Engineer: The target is a catechol 2,3-dioxygenase-like lactoylglutathione lyase family enzyme from Kribbella: MLYVADVDASATFYRDRLGFRIGFLHGNPPFYGSVSRDGATLHLKLVHEPVFAAGVVEREGLIMAFVETPDVRELYTEYLAAEAEIVQKLTKQAWGGTDFIVRDLDGNAIAFVG

The starting design is a 70-residue minibinder: PLEYRFRLEGRDYSATAYPLDRYNVVIRVESPSGREATMVLTGAGLSERMFRYWARYAAQRFYDRYLKRQ

Where do they meet?

Analyst: Every structure and binding outcome here is a prediction from a modelled interface, with nothing measured. The binder's fourth strand pairs with the backbone of target M64. Its helix covers a largely hydrophobic patch formed by target I63, F66, A111 and V113, reaches the acidic E68 and D99, and lies against W95 in a target loop.

Engineer: The first round changes the binder with A44→E. What happens?

Analyst: A44 sits in a loop and has no lasting contact with the target. The variant ranks better and becomes the parent sequence, on which further changes are made. E44 has no steady partner either, and binder L41 leaves target I63, so the contacts don't explain the gain.

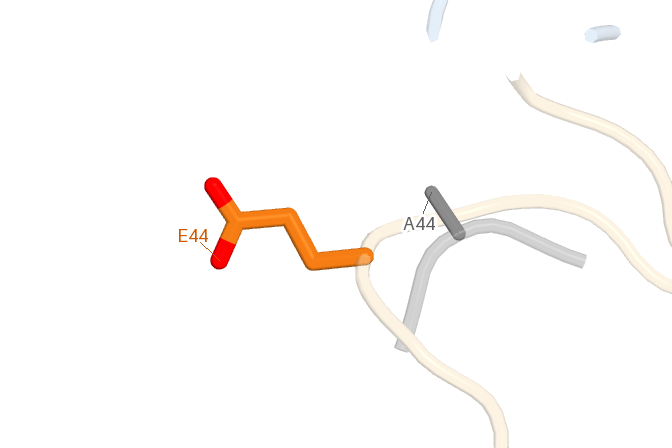
A44→E, with the old side chain gray and the new one orange; target residues, blue in close-ups, are too distant to appear. Dashes in these pictures mark polar contacts in a single prediction; some don't hold up in repeat predictions, and the text doesn't count them.

Engineer: What about R49→F, Y53→W and R61→Y, all in the helix?

Analyst: R49 forms a salt bridge with target E68. Y53 rests on target W95, G97, D99 and V113, hydrogen-bonding to W95 and D99, while R61 grazes target G61. Predicted binding is far weaker, and the parent sequence stays. No reliable bound arrangement emerges. Losing the charge pair or the tyrosine hydroxyl could be responsible.

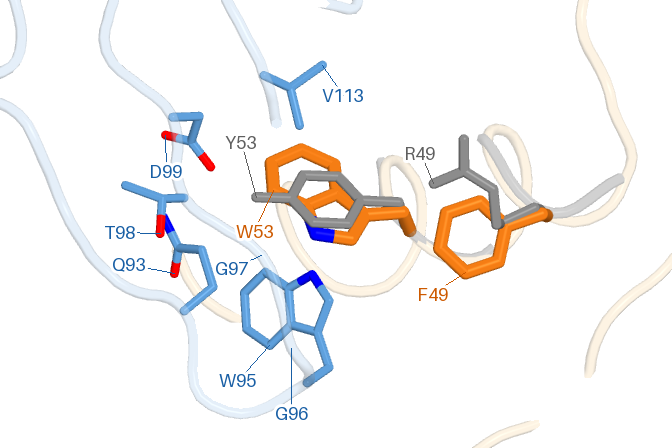
Y53→W and R49→F laid onto the parent's pose, near target W95, G97, D99 and V113.

Engineer: And R56→Q alone?

Analyst: R56, in the helix, lies against target W95. This one ranks worse and is dropped. Glutamine still touches W95, though arginine may cover the ring better. Binder L41 also regains target I63, while binder T42 loses its backbone pairing with target M64.

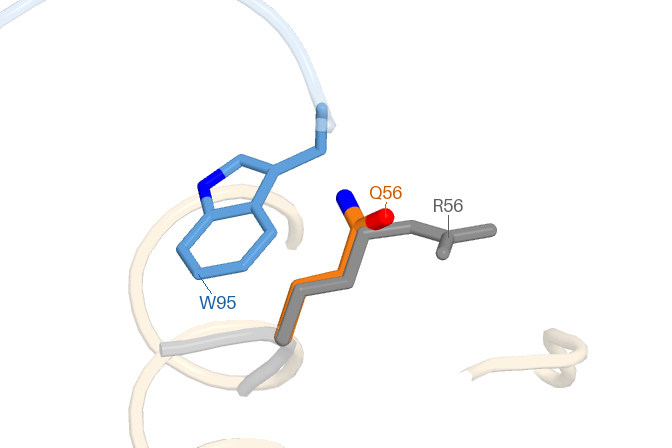
R56→Q beside target W95.

Engineer: How do Y23→F, R49→K and W54→E fare?

Analyst: Loop residue Y23 touches target M1, R49 pairs with target E68, and helix residue W54 sits on target F66, D99, A111 and V113. The modelled interaction gets much weaker, so none is kept. The binder cannot be placed with confidence. Putting glutamate on a hydrophobic patch beside an aspartate is a plausible cause, though it isn't isolated.

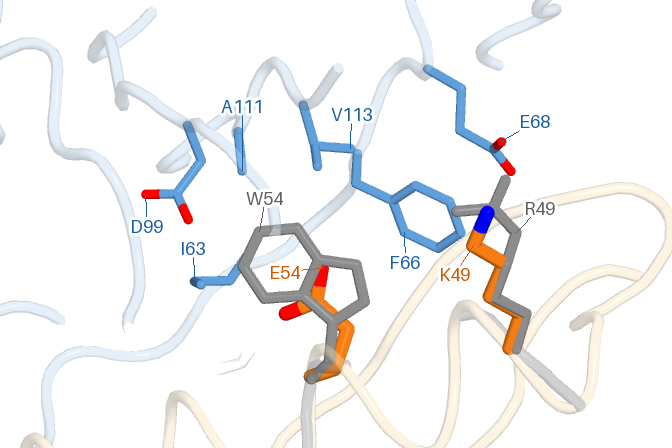
W54→E and R49→K laid onto the parent's pose, with target I63, F66, E68, D99, A111 and V113.

Engineer: What comes of T38→R, M39→A and E44→Y?

Analyst: On the fourth strand, T38 brushes target L62, while M39, like loop residue E44, has no steady partner. Predicted affinity is about the same, and the parent sequence stands. R38 only grazes target E60, and A39 and Y44 stay unengaged. Binder V40, L41 and T42 gain packing without a net benefit.

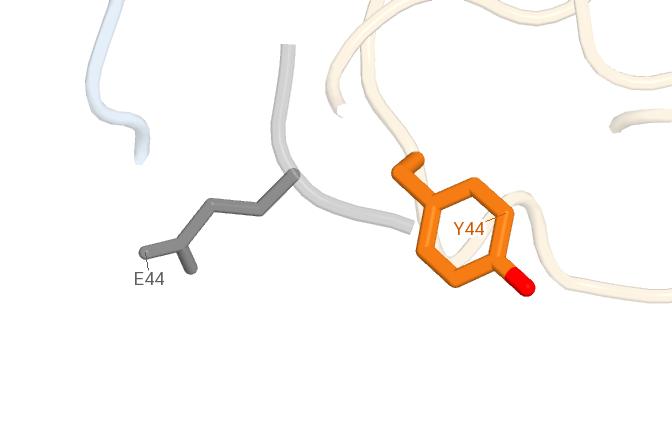
E44→Y, with the old binder laid onto the new pose and no target residue near enough to draw.

Engineer: Take V40→R, R56→Q and A58→L.

Analyst: V40, on the fourth strand, skims target I63 and M64. R56 lies on target W95, and helix residue A58 has no regular target contact. Predicted binding is stronger, making this the parent sequence. R40 pairs its backbone with target L62 and M64 and packs against I63. Q56 keeps target W95, and L58 finds no partner. Since R56→Q alone ranks worse, the benefit probably involves one or both of the other changes.

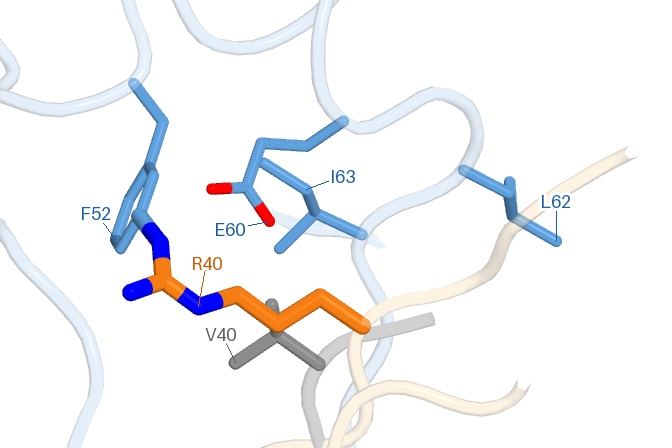
V40→R among target F52, E60, L62 and I63.

Engineer: What do Q56→I, Y57→N and Q60→N do?

Analyst: These helix residues all lean on target W95, and Y57 also touches target L62 and hydrogen-bonds to Q88. The variant ranks far worse and is set aside. The replacements still reach W95, but N57 loses the tyrosine's other partners. Asparagine may be too small to span that surface, although the accompanying changes could contribute.

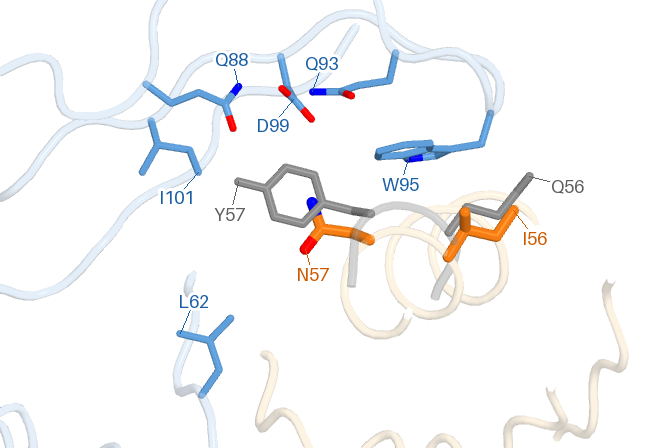
Y57→N and Q56→I, with target L62, Q88, W95 and I101.

Engineer: Suppose the round is R40→V, Q56→R and K68→R.

Analyst: R40 has backbone bonds to target L62 and M64 and contacts I63, Q56 meets target W95, and binder K68 is in a loop with no steady target contact. Predicted affinity is lower, so the parent sequence holds. The new residues keep the same contacts, leaving the drop unexplained. Those backbone bonds evidently don't require arginine.

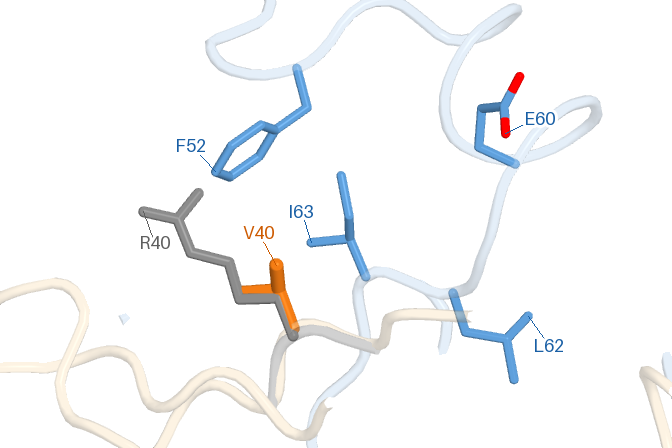
R40→V near target F52, E60, L62 and I63.

Engineer: And E44→M, R49→Y and Q60→M?

Analyst: In this parent, E44 touches target H43, R49 bridges to target E68, and Q60 rests on target W95. Predicted binding falls sharply, and the changes are discarded. There is no dependable pose to inspect. Tyrosine cannot supply the salt bridge, which may matter, but the effects can't be separated.

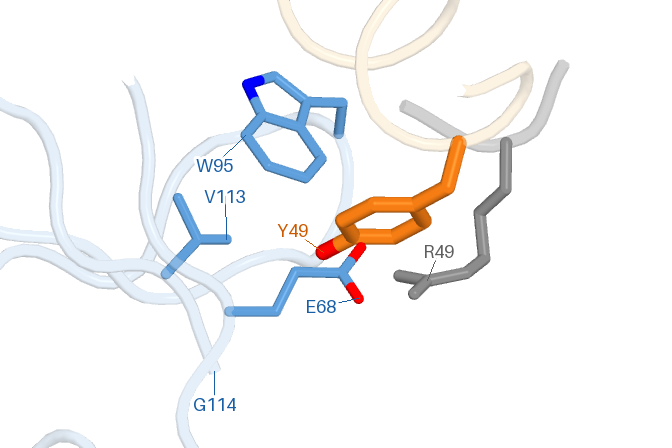
R49→Y with target E68, W95, V113 and G114.

Engineer: How about L41→Q, G45→V and M50→S?

Analyst: Strand residue L41 covers target M64 and F66, loop residue G45 just reaches F66, and helix residue M50 contacts target F66, E68 and V113. This ranks far worse, leaving the parent sequence in place. Its placement is uncertain. Polar replacements likely strip hydrophobic cover from F66, and valine might strain the loop.

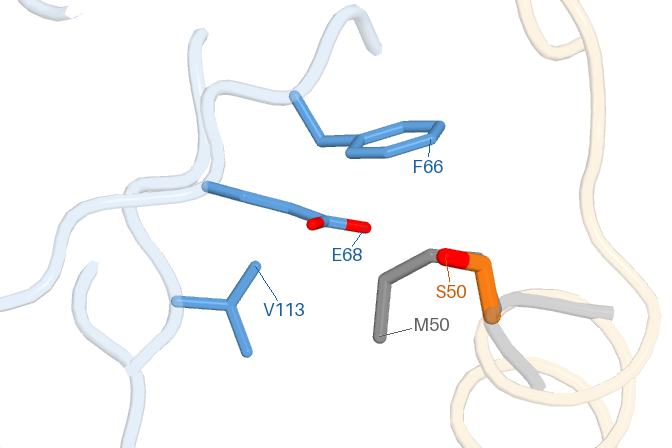
M50→S laid onto the parent's pose, beside target F66, E68 and V113.

Engineer: What follows from E3→R, Y13→F and T42→S?

Analyst: E3 and Y13, on the first two strands, have no stable target contacts. T42 bonds to the backbones of target M1 and M64 and touches A65. The modelled interaction gets stronger, and all three enter the parent sequence. S42 keeps those bonds and packs against target M1 and L2. Binder Y23 gains backbone pairing with M1, and binder M39 and L41 meet target I63, though binder R40 loses its pairing with target L62. Removing threonine's methyl may let the strand settle differently, but serine can't take sole credit.

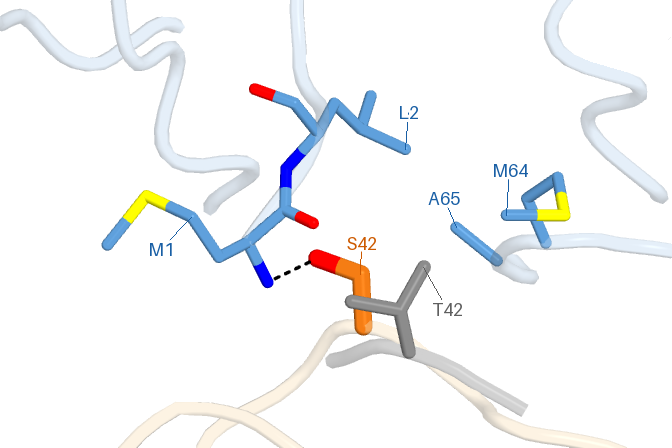
T42→S with target M1, L2, M64 and A65.

Engineer: Next come N24→D, Q56→G and Y57→W.

Analyst: N24, on the third strand, lightly touches target M1 and Y3. Q56 lies on target W95. Y57 bonds to the backbone of target G61 and contacts G61, L62, I63, W95 and I101. Predicted affinity is far lower, so nothing carries forward. D24 bonds to the backbone of target M1, G56 scarcely reaches W95, and W57 retains only I63 and W95. Glycine removes packing and tends to destabilize helices, which may contribute.

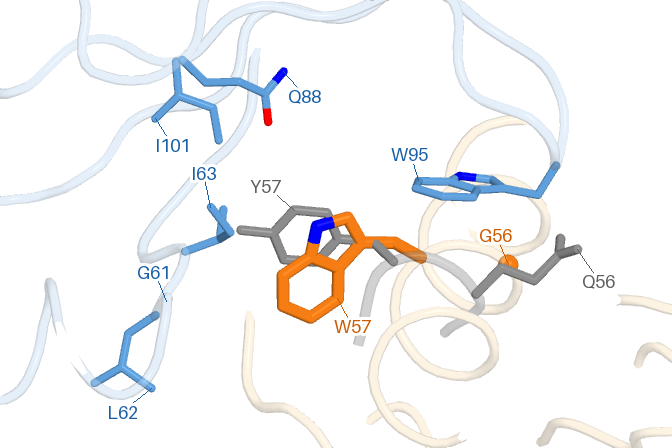
Y57→W and Q56→G, with target G61, L62, I63, Q88, W95 and I101.

Engineer: What does N24→W do by itself?

Analyst: It replaces that light touch on target M1 and Y3. The design ranks worse and isn't kept. W24 hydrogen-bonds to target Y3 and packs against Y3, F52 and I63. However, binder Y23 loses its backbone pairing with target M1, and binder M39 and L41 leave target I63. The new contacts seem to displace more useful ones.

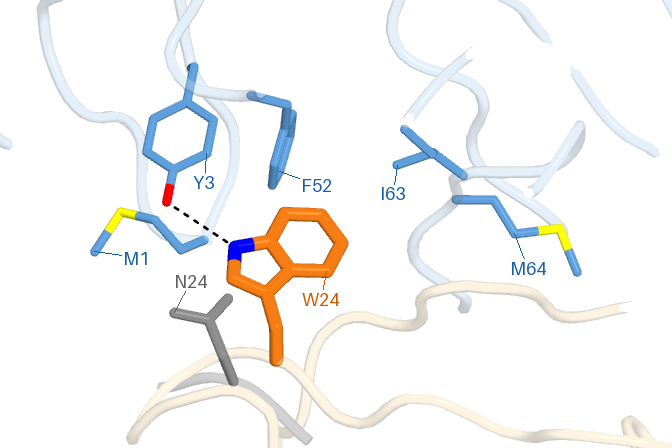
N24→W among target M1, Y3, F52, I63 and M64.

Engineer: And N24→D by itself?

Analyst: The starting point is the same glancing contact with target M1 and Y3. Predicted binding is weaker, so N24 stays. D24 bonds to the backbone of target M1, but binder Y23, M39 and L41 suffer the same losses as with tryptophan. A firmer grip here may shift the neighbouring strand, whatever the side chain's size.

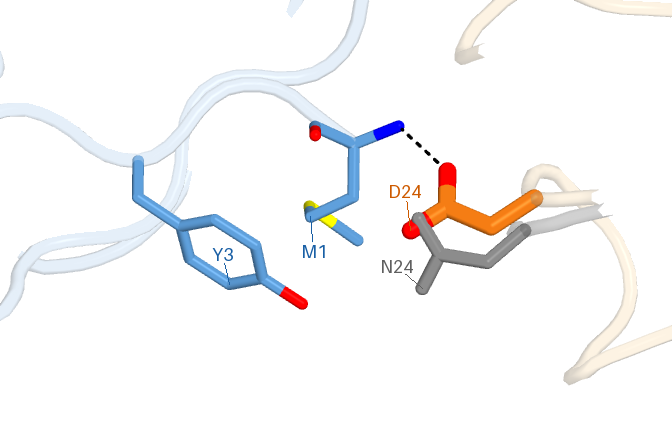
N24→D beside target M1 and Y3.

Engineer: What if L2→M accompanies N24→D and Y57→W?

Analyst: Binder L2, on the first strand, has no steady partner. N24 skims target M1 and Y3, and Y57 spans target G61 to I63, W95 and I101. The ranking is essentially unchanged, and the parent sequence remains. M2 stays unengaged, D24 again bonds to target M1, and W57 contacts target L62, M64, W95 and I101 while hydrogen-bonding to Q88. Tryptophan thus appears tolerable, which points toward Q56→G in the earlier large drop, though L2→M also differs.

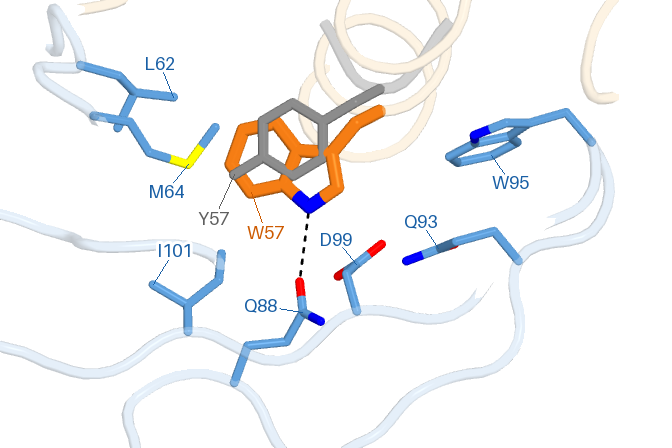
Y57→W with target L62, M64, Q88, W95 and I101.

Engineer: Where do Y23→F, R40→H and Y57→V land?

Analyst: Y23 and R40 both bond to the backbone of target M1, and Y57 stretches from target G61 to W95 and I101. The modelled interaction gets far weaker, and the set is dropped. F23 moves to target H43, H40 merely brushes target I63, M64 and A65, and V57 keeps only target W95. As with asparagine, a small residue at 57 may leave too much uncovered, though the lost M1 bonds could also count.

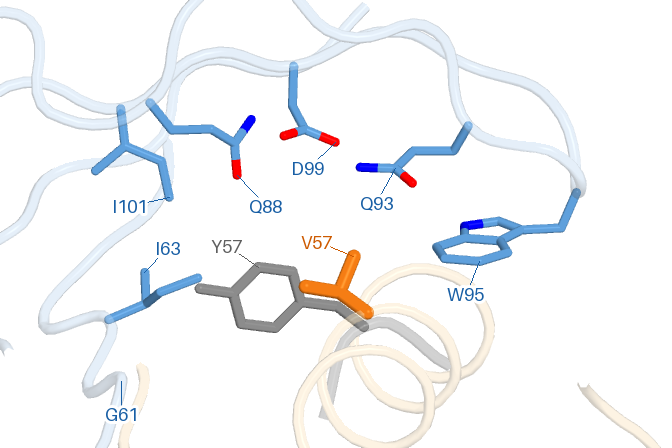
Y57→V with target G61, I63, Q88, W95 and I101.

Engineer: And Q60→R?

Analyst: Q60 rests against target W95. Predicted affinity is lower, so glutamine stays. R60 still touches W95, and binder Y23 and R40 gain hydrogen bonds, but binder M39, L41 and W54 all lose target I63. That hydrophobic packing may be worth more than the added bonds.

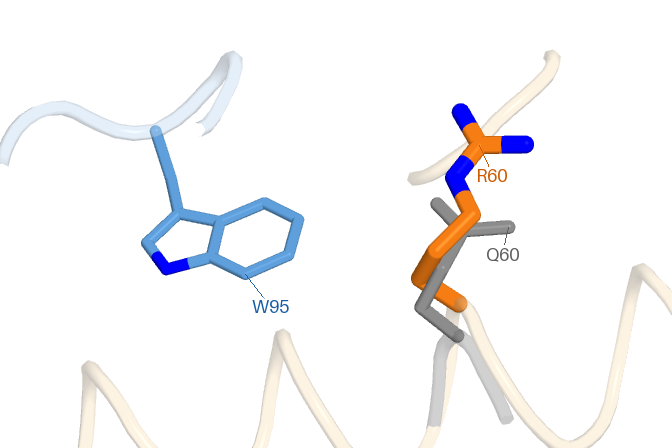
Q60→R beside target W95.

Engineer: Which design ranks best overall?

Analyst: The one carrying E3→R, Y13→F, V40→R, T42→S, A44→E, R56→Q and A58→L. It ranks far better than the start, with a confidently predicted interface: PLRYRFRLEGRDFSATAYPLDRYNVVIRVESPSGREATMRLSGEGLSERMFRYWAQYLAQRFYDRYLKRQ

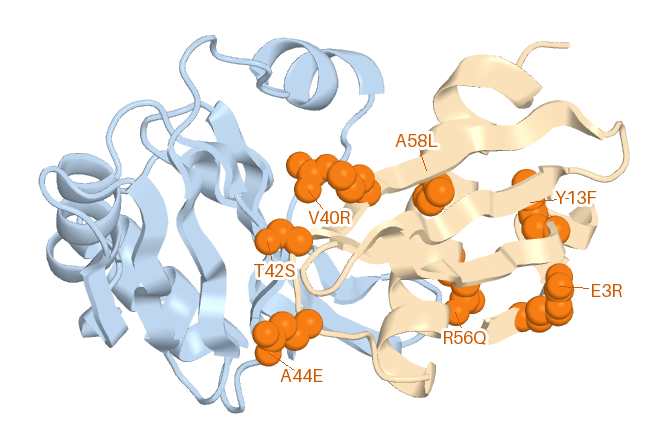
The final complex, with the target pale blue, the binder pale orange and side chains that differ from the start as orange spheres.

Engineer: What does this target want from a binder?

Analyst: The predictions favor hydrophobic cover over target I63 and F66, supplied by binder M39, L41, L46, M50 and W54. They favor backbone bonding to target M1 and M64, with a small residue at binder 42 and asparagine retained at 24. Around target W95, the best design uses Y53, a large aromatic at 57, and glutamines at 56 and 60, although arginine at 56 ranks better in an earlier parent. Binder R49 and R65 offer positive charge to target E68 and E60.

The predictions discourage polar replacements in the hydrophobic patch, loss of R49, glycine at 56 and small residues at 57, though that evidence comes from combined changes. Single changes at binder 24 and 60 suggest avoiding new contacts that come at the expense of packing against target I63.